Researcher: The target is a single-stranded DNA-binding protein from Neoptera, possibly just one domain of it: MKVSFLFIGLNHVTLLGRVGGDPQKRGSEDHPVVLFTLATHTNHKYSSGEFIQKTDWHKICVFKPKLRDCVYNYLKKGQRILVNGRISYNEFKDAEERNILTTTIIADNIIFFQ

The starting binder is an antibody Fv, numbered sequentially along each chain: VH: EVQLVESGGGLVQPGGSLRLSCAASEFTIKKNEMSWVRQAPGKGLEWVSVISKDGSTNYADSVKGRFTISRDNSKNTLYLQMNSLRAEDTGVYYCARGLYSFFDYWGQGTLVTVSS VL: DIQMTQSPSSLSASVGDRVTITCQASQDISDDLNWYQQKPGKAPKLLIFDVSTMFTGVPSRFSASGSGTDFTFTISSLQPEDIATYYCHQDKNLPWTFGQGTRLEIK

In silico complex, binder last:
């Protein structure tokens, strides 16, 4: 048996935010995934002194069976959670054969708050 | 809110039989993995049996051949048929819903006492 | 079969104390370890699944960690309502098995 460990990087993302909508089940019956969005807020202060709050929407994917099923059954829009996971980039072609780049966070663990 | 209500427990002599029922509300038994877990008086938890979404079943070695897990999807009810009961089968029997393979909802339990 | 061994079997602590319970599997179970709380006269309740993932509604004073064969459950600041027996549970392989339980008392 030959196993290649050519390189190992660190890919870790931690997000604390609120769920944007109820989780959606996607994928095949044999390979399901659960998707939801997570909003995080940051404040930006410009050199002018202007103060703006920014909201970023993160696409969260859950593949791990036990976490996936827990999220699907229990996670609700507006709930505050912390997500630990990794960032993933995918490219696919749409119906017009254009390359579409998507960015997702693959959840490894979720902490549910109140 | 999800509820699981067990019934059918009682006192039975060794070698006797009982059928336990577990009525579910607010979810569909057919779409979920369902288990029986028992607890002897003053003792810990012991998994007894599972029925998967596809209807396949598995049993702890201590009950294989004597117990049968089943469901009636039209009544949304889980069953445990217990035959050839022994003193060591005494305990509280919990119906539990599996969220994949761990148990997110439990009933209140029904007591089975096997004694002469 | 996978044997699950909890330590200690019983524990007495004061309100506000940090409480630690350990669970050891007889073989590698990866991350397939869950924790339940059972209050006297009640059914068990799920607290933590997949080693460290807190179930919804579980107070933040509960946490857990570990991997492979050695797992730890912690209550950071014991409260009176935490009187219960705590069970670890492996769901890696059938038959699924529980630890023997740890009975937690105040004082």
């Amino acid at each position: 048996m030959k196993v290649s460990f050519l390189f190992i990087g660190l890919n870790h993302v931690t997000l604390l935010g609120r769920v944007g909508g109820d989780p959606q089940k996607r994928g095949s019956e044999d390979h399901p995934v659960v998707l939801f969005t997570l909003a995080t807020h940051t404040n930006h202060k410009y050199s002018s002194g202007e103060f703006i709050q920014k909201t970023d929407w993160h696409k969260i994917c859950v593949f791990k069976p036990k976490l996936r099923d827990c999220v699907y059954n229990y996670l609700k829009k507006g709930q505050r959670i912390l997500v630990n996971g990794r960032i993933s980039y995918n490219e696919f072609k749409d119906a017009e054969e254009r390359n579409i780049l998507t960015t997702t966070i693959i959840a490894d663990n979720i902490i549910f708050f109140q | 809110e999800v509820q699981l209500v067990e019934s059918g427990g009682g006192l039975v002599q060794p070698g006797g039989s009982l059928r336990l029922s577990c009525a579910a509300s607010e979810f569909t038994i057919k779409k979920n993995e369902m288990s029986w877990v028992r607890q002897a008086p003053g003792k810990g938890l012991e998994w007894v049996s599972v029925i998967s979404k596809d209807g396949s079943t598995n049993y702890a070695d201590s009950v294989k051949g004597r117990f049968t897990i089943s469901r009636d999807n039209s009544k949304n009810t889980l069953y445990l048929q217990m035959n050839s009961l022994r003193a060591e089968d005494t305990g509280v029997y919990y119906c539990a819903r599996g969220l994949y393979s761990f148990f997110d909802y439990w009933g209140q339990g029904t007591l089975v006492t096997v004694s002469s | 079969d996978i044997q699950m061994t909890q330590s200690p079997s019983s524990l007495s602590a004061s309100v506000g104390d940090r409480v630690t319970i350990t669970c050891q599997a007889s073989q590698d179970i990866s991350d397939d370890l869950n924790w339940y709380q059972q209050k006297p006269g009640k059914a068990p309740k799920l607290l933590i699944f997949d080693v460290s993932t807190m179930f919804t509604g579980v107070p933040s004073r509960f946490s857990a960690s570990g991997s492979g064969t050695d797992f730890t459950f912690t209550i950071s600041s014991l409260q009176p309502e935490d009187i219960a027996t705590y069970y670890c549970h492996q769901d890696k392989n059938l038959p699924w098995t529980f630890g023997q339980g740890t009975r937690l008392e105040i004082k």

How does it sit?

Modeller: Every structure and outcome here is a computed prediction, untested by experiment. The Fv sits mainly against a helical stretch of the target. VL Asp32, Asp50 and Asp91 form salt bridges with target Lys66, while VH Tyr100 and Phe102 and VL Phe49 pack against it. Target Tyr74 hydrogen-bonds with VH Arg97 and Asp104, and touches VH Leu99 and Tyr105 and VL Phe55 and Thr56. Off the helix, VL Thr53 hydrogen-bonds to target Asn109.

Researcher: Suppose the first round introduces VH F102E. Is binding predicted to drop?

Modeller: Yes, it is predicted to drop. Phe102, in CDR-H3, lies against target Lys66, and the glutamate has no dependable placement. An acid beside a lysine sounds attractive, but that lysine already has acidic partners. Its hydrocarbon stem probably needs nonpolar cover more.

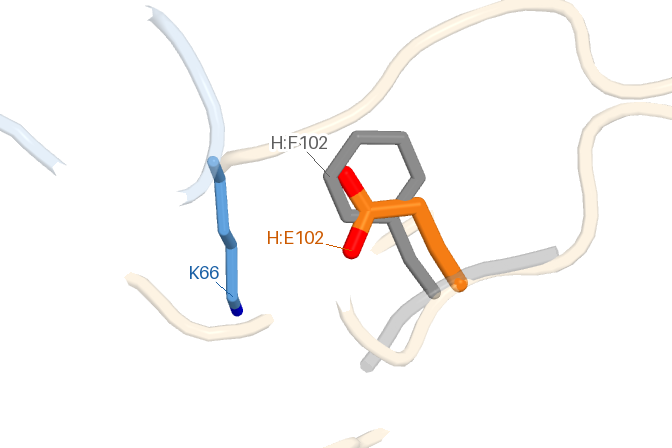
VH F102E beside target Lys66, with the old side chain gray, the new one orange and the target's residues blue. These views use one predicted model apiece and draw its polar contacts as dashes; the text goes by what most predictions agree on, which may be fewer bonds.

Researcher: If we swap in VL D91Y, does the binder hold on any differently?

Modeller: Yes, its predicted hold weakens, so we keep the starting design. Asp91, in CDR-L3, pairs with the charge of target Lys66. Tyrosine is neutral and much larger, so it cannot make that salt bridge, and its own position is uncertain.

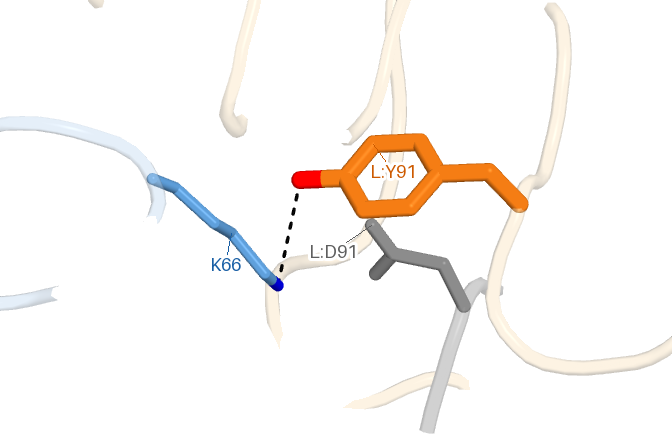
VL D91Y with target Lys66.

Researcher: Is VL F55V expected to enhance or reduce affinity?

Modeller: It is expected to reduce it. The Phe55 ring in CDR-L2 rests on target Cys70 and Tyr74. No reliable pose emerges with valine, which is also hydrophobic but may be too short to span those residues.

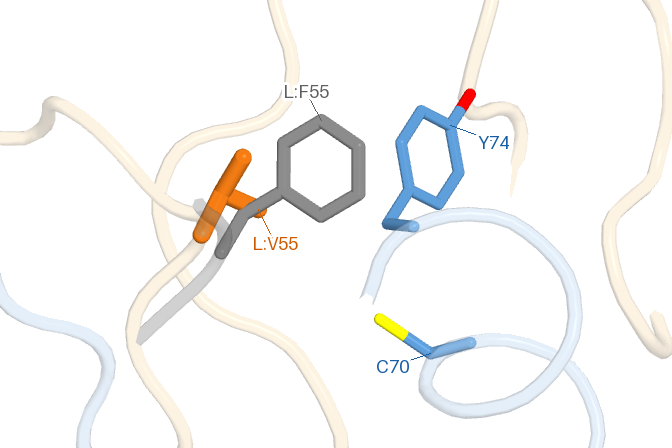
VL F55V laid onto the earlier design's pose, with target Cys70 and Tyr74.

Researcher: How would you categorise VH F102Y together with VL T53K?

Modeller: Affinity-reducing, by prediction. Phe102 packs on target Lys66 and Thr53 hydrogen-bonds to target Asn109, while neither replacement is placed with confidence. The added hydroxyl could be awkward to bury, or the new lysine could dislike nearby target Lys64. This round cannot separate them.

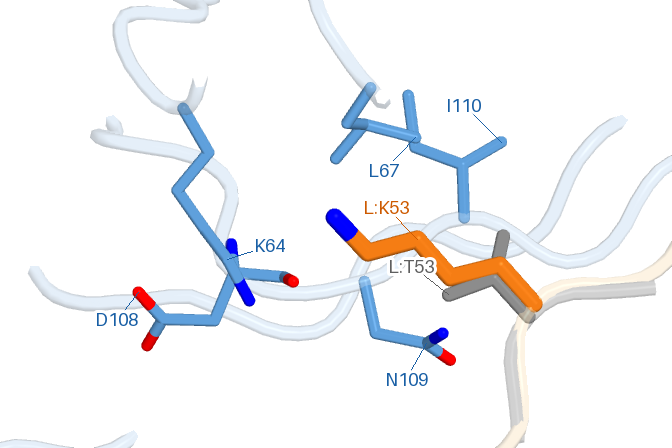
VL T53K laid onto the earlier design's pose, with target Lys64, Leu67, Asp108, Asn109 and Ile110.

Researcher: Assume VL T53I goes in alone. Does predicted binding fall?

Modeller: No, it is predicted to rise, and this becomes the running best. The CDR-L2 position gives up its hydrogen bond to target Asn109 and packs on target Leu67 instead. Isoleucine is branched like threonine but wholly nonpolar. Covering the leucine seems worth more than a hydrogen bond that water could replace.

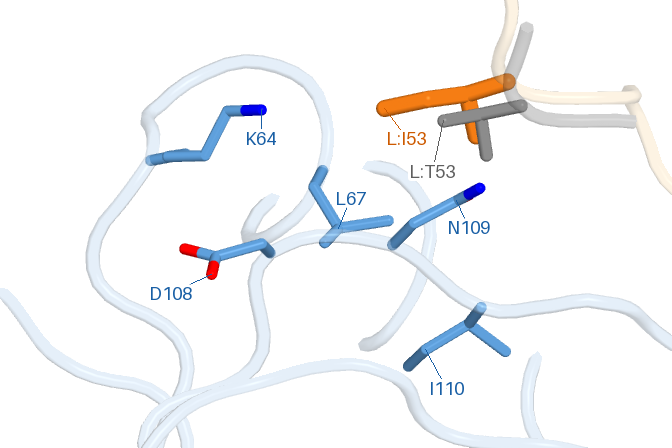
VL T53I with target Lys64, Leu67, Asp108, Asn109 and Ile110.

Researcher: With VL F49Y added to that, does the hold change?

Modeller: Yes, it is predicted to be far weaker. Phe49 is a framework residue, yet it packs on target Lys66, Leu67 and Cys70. Tyrosine adds only a hydroxyl, but the model can no longer settle on a pose. I infer a snug, nonpolar site with no room or partner for that group.

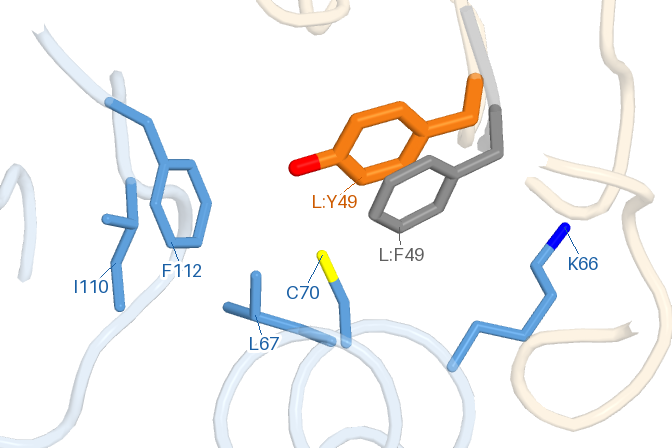
VL F49Y with target Lys66, Leu67, Cys70, Ile110 and Phe112.

Researcher: Should VH R97G with VL S52I raise or lower affinity?

Modeller: It is expected to lower it greatly. Arg97 hydrogen-bonds to target Tyr74, whereas Ser52 has no steady contact, and where the replacements sit is unclear. Glycine removes the bonding side chain and may loosen the base of CDR-H3, though the isoleucine could also be responsible.

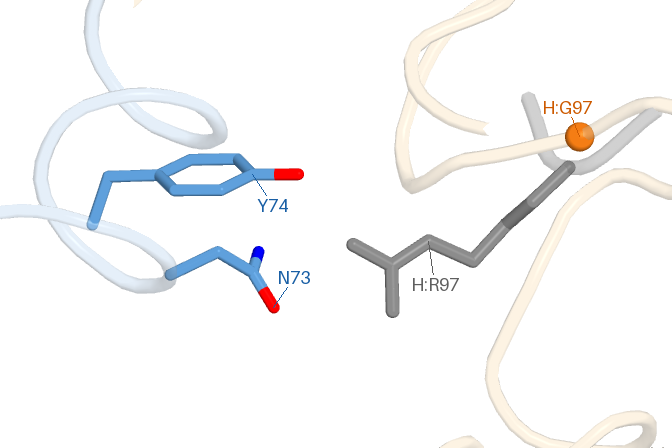
VH R97G laid onto the earlier design's pose, with target Asn73 and Tyr74.

Researcher: Where do you class VH L99Y plus VH Y105E?

Modeller: As strongly affinity-reducing in the prediction. Leu99 fits against target Asp69, Cys70, Asn73 and Tyr74, and Tyr105 also touches Tyr74. The variant gives no trustworthy arrangement. A bulky ring at 99 may crowd the helix, and a charge at 105 may be a poor substitute for aromatic packing.

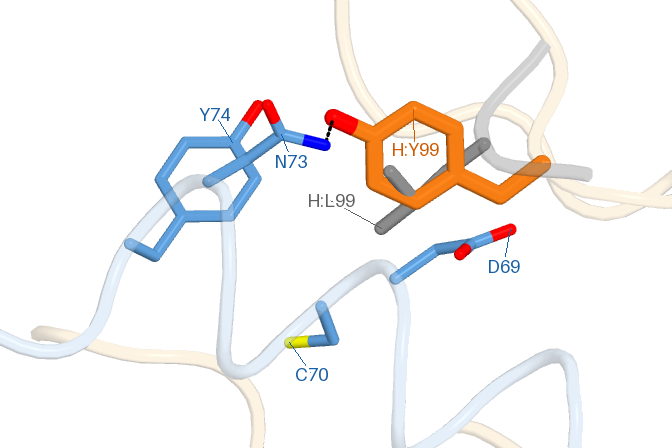
VH L99Y with target Asp69, Cys70, Asn73 and Tyr74.

Researcher: Say we introduce VH L99P and VL I53V. Is binding predicted to drop?

Modeller: Yes, a large drop is predicted. Leu99 lies along the helix and Ile53 covers target Leu67, and neither new residue finds a definite position. Both have less reach, and proline also constrains the loop backbone. The loss could come from either or both.

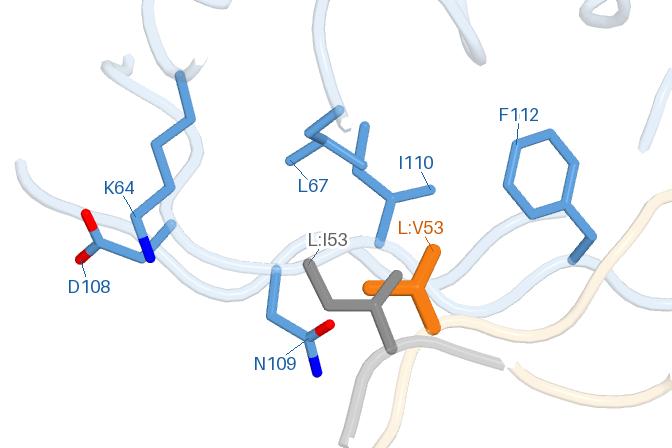
VL I53V with target Lys64, Leu67, Asp108, Asn109, Ile110 and Phe112.

Researcher: If we swap in VH S56K and VH Y100S, does it grip differently?

Modeller: Yes, it is predicted to grip better, and both swaps join the running best. Tyr100 packs on target Pro65 and Lys66. Serine keeps the Lys66 contact and adds a hydrogen bond to target Asp69, although VH Leu99 slips away from target Asn73. Position 56, in CDR-H2, has no steady contact before or after. The new bond is a plausible cause, but it isn't isolated.

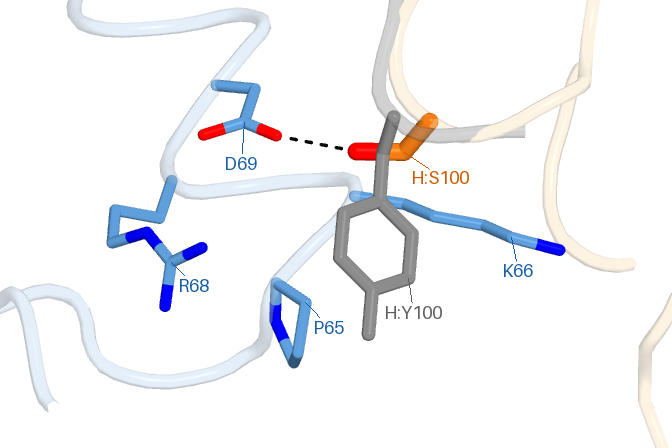
VH Y100S with target Pro65, Lys66, Arg68 and Asp69.

Researcher: Is VL K92D expected to be enhancing or reducing?

Modeller: It is expected to be neither, so the running best stands. This CDR-L3 position makes no lasting contact as lysine or aspartate, which may be why reversing its charge matters so little.

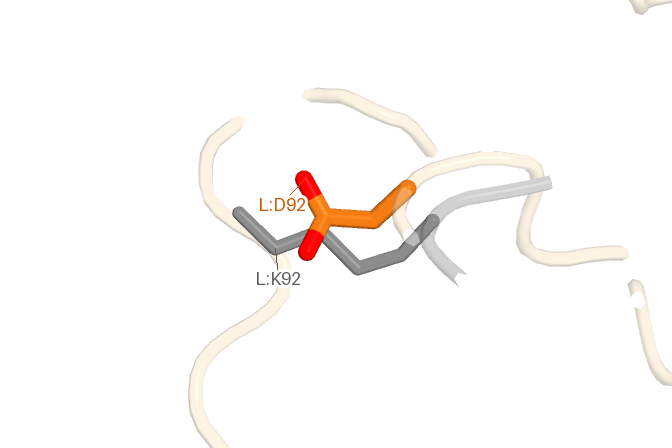
VL K92D, with no target residue close enough to be drawn.

Researcher: Which category does VH F102L fall into?

Modeller: Strongly affinity-enhancing, as modelled, making it the new running best. Leucine packs on target Lys66 just as phenylalanine does, but its neighbours adjust. VH Leu99 regains target Asn73, the VH Ser100 backbone hydrogen-bonds to target Asp69, and VL Asp91 now also packs on Lys66. VH Arg97 loses its bond to target Tyr74. A smaller side chain that stays nonpolar, unlike the earlier glutamate, may let the loops seat more closely.

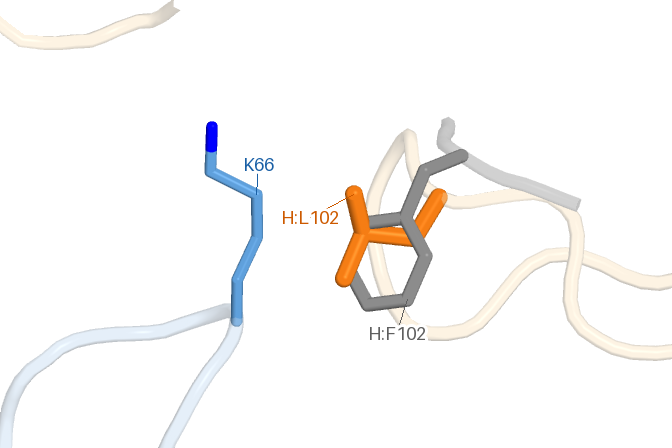
VH F102L with target Lys66.

Researcher: Assume VL D32E and VL F55E come next. Does predicted binding decline?

Modeller: Yes, the predicted decline is steep. Asp32, in CDR-L1, salt-bridges to target Lys66, and Phe55 covers target Cys70 and Tyr74. Neither glutamate can be located reliably. The one at 32 keeps the charge but may overshoot, while the one at 55 puts charge where a ring packs. Together with the valine result, that suggests 55 needs a large nonpolar group, though the effects aren't separated here.

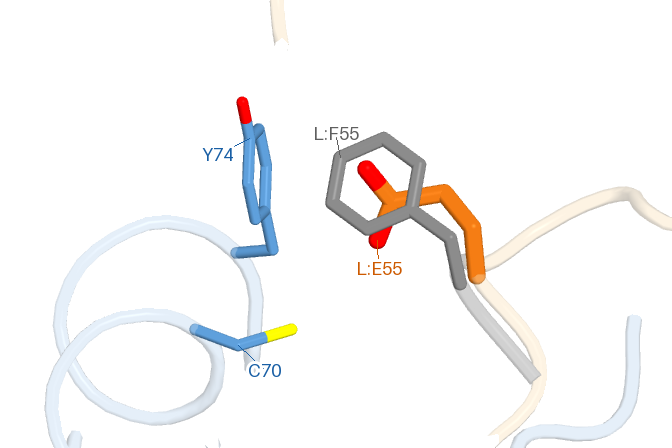
VL F55E with target Cys70 and Tyr74.

Researcher: If we swap VL K92D into the present running best, does it hold any differently?

Modeller: Not really. The predicted hold is about the same, and the swap isn't kept. Position 92 again stays clear of the target with either residue. Elsewhere, VH Lys53 comes near target Lys25, a like-charge pairing with no evident net cost.

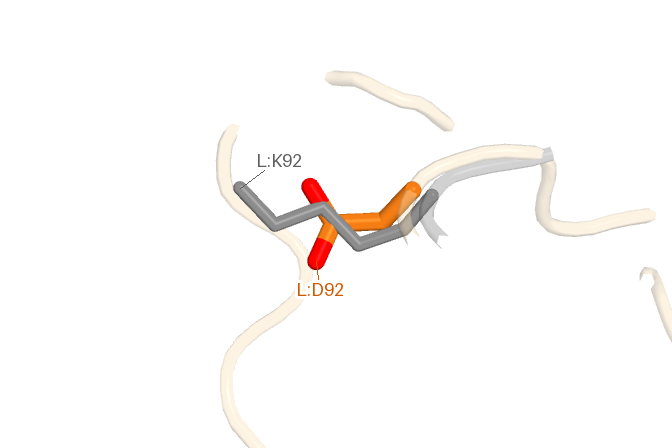
VL K92D, with no target residue near enough to show.

Researcher: Would you expect VH L99D with VL T56W to enhance or reduce affinity?

Modeller: A large reduction is expected. Tryptophan keeps the threonine's contacts with target Tyr74 and Phe112 and extends to target Gln79 and Gln114. But Asp99 gives up the leucine's broad packing and only grazes target Asp69, a like charge. The VH Ser100 backbone bond to Asp69 goes too, as do VH Asp104's packing on Tyr74 and VL Asp32's salt bridge to target Lys66. I suspect the aspartate, but the tryptophan could be displacing the binder as well.

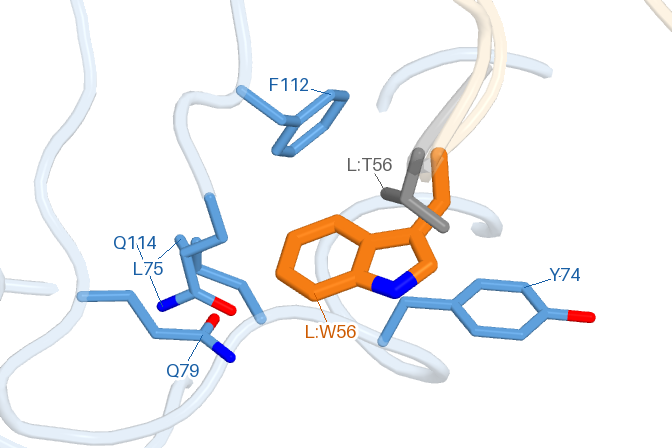
VL T56W with target Tyr74, Leu75, Gln79, Phe112 and Gln114.

Researcher: How do you categorise VH E33K with VH S100N?

Modeller: Affinity-enhancing in the prediction, and both are carried forward. Asparagine keeps a hydrogen bond to target Asp69 and the packing on Lys66, and also packs on Pro65 and Asp69. Serine's backbone bond is gone, and VH Tyr105 leaves target Tyr74. Position 33, in CDR-H1, has no steady contact either way. Asparagine seems to combine some of tyrosine's reach with serine's hydrogen bonding, though the charge reversal may contribute.

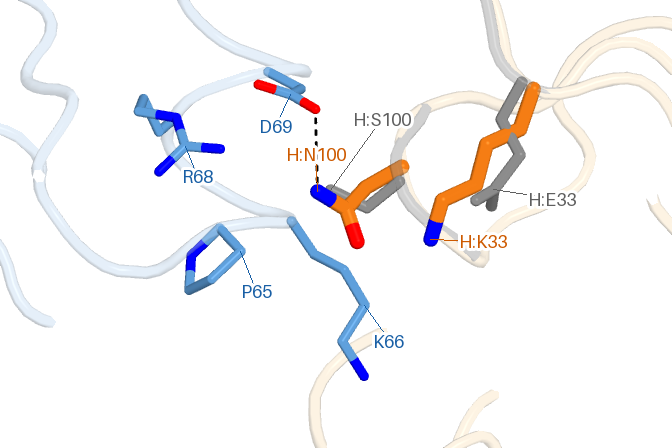
VH S100N and VH E33K, with target Pro65, Lys66, Arg68 and Asp69.

Researcher: Which design comes out best overall?

Modeller: That last one, carrying VH E33K, S56K, Y100N and F102L with VL T53I: VH: EVQLVESGGGLVQPGGSLRLSCAASEFTIKKNKMSWVRQAPGKGLEWVSVISKDGKTNYADSVKGRFTISRDNSKNTLYLQMNSLRAEDTGVYYCARGLNSLFDYWGQGTLVTVSS VL: DIQMTQSPSSLSASVGDRVTITCQASQDISDDLNWYQQKPGKAPKLLIFDVSIMFTGVPSRFSASGSGTDFTFTISSLQPEDIATYYCHQDKNLPWTFGQGTRLEIK

It is predicted to bind far better than the start, with a confidently modelled interface. In it, VH Arg97 again hydrogen-bonds to target Tyr74, and VL Ile53 packs on target Asn109 as well as Leu67.

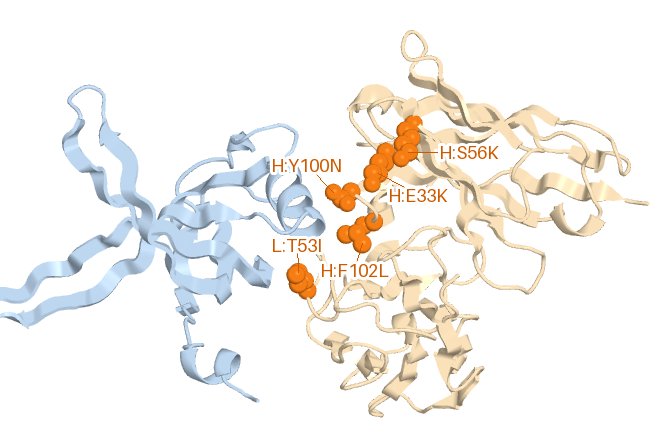
The whole final complex, with the target pale blue, the binder pale orange and the side chains that differ from the start as orange spheres.

Researcher: So what does this target want from a binder?

Modeller: The predictions favor surrounding target Lys66 with aspartates at VL 32, 50 and 91, and covering its stem with nonpolar side chains, notably leucine at VH 102. Target Leu67, Cys70 and Tyr74 suit well-fitted hydrophobic partners: VL Phe49, Ile53 and Phe55, and VH Leu99. Tyr74 also takes hydrogen bonds from VH Arg97 and Asp104, and target Asp69 appears to suit a small, neutral hydrogen-bond donor at VH 100.

They disfavor a hydroxyl on the VL 49 ring, a short side chain at VL 55, an acid at VH 102 and tyrosine in place of VL Asp91. Every variant replacing VH Leu99 also fares much worse, though always with a second swap. Reversing the charge at VL 92, which stays off the target, brings no predicted gain.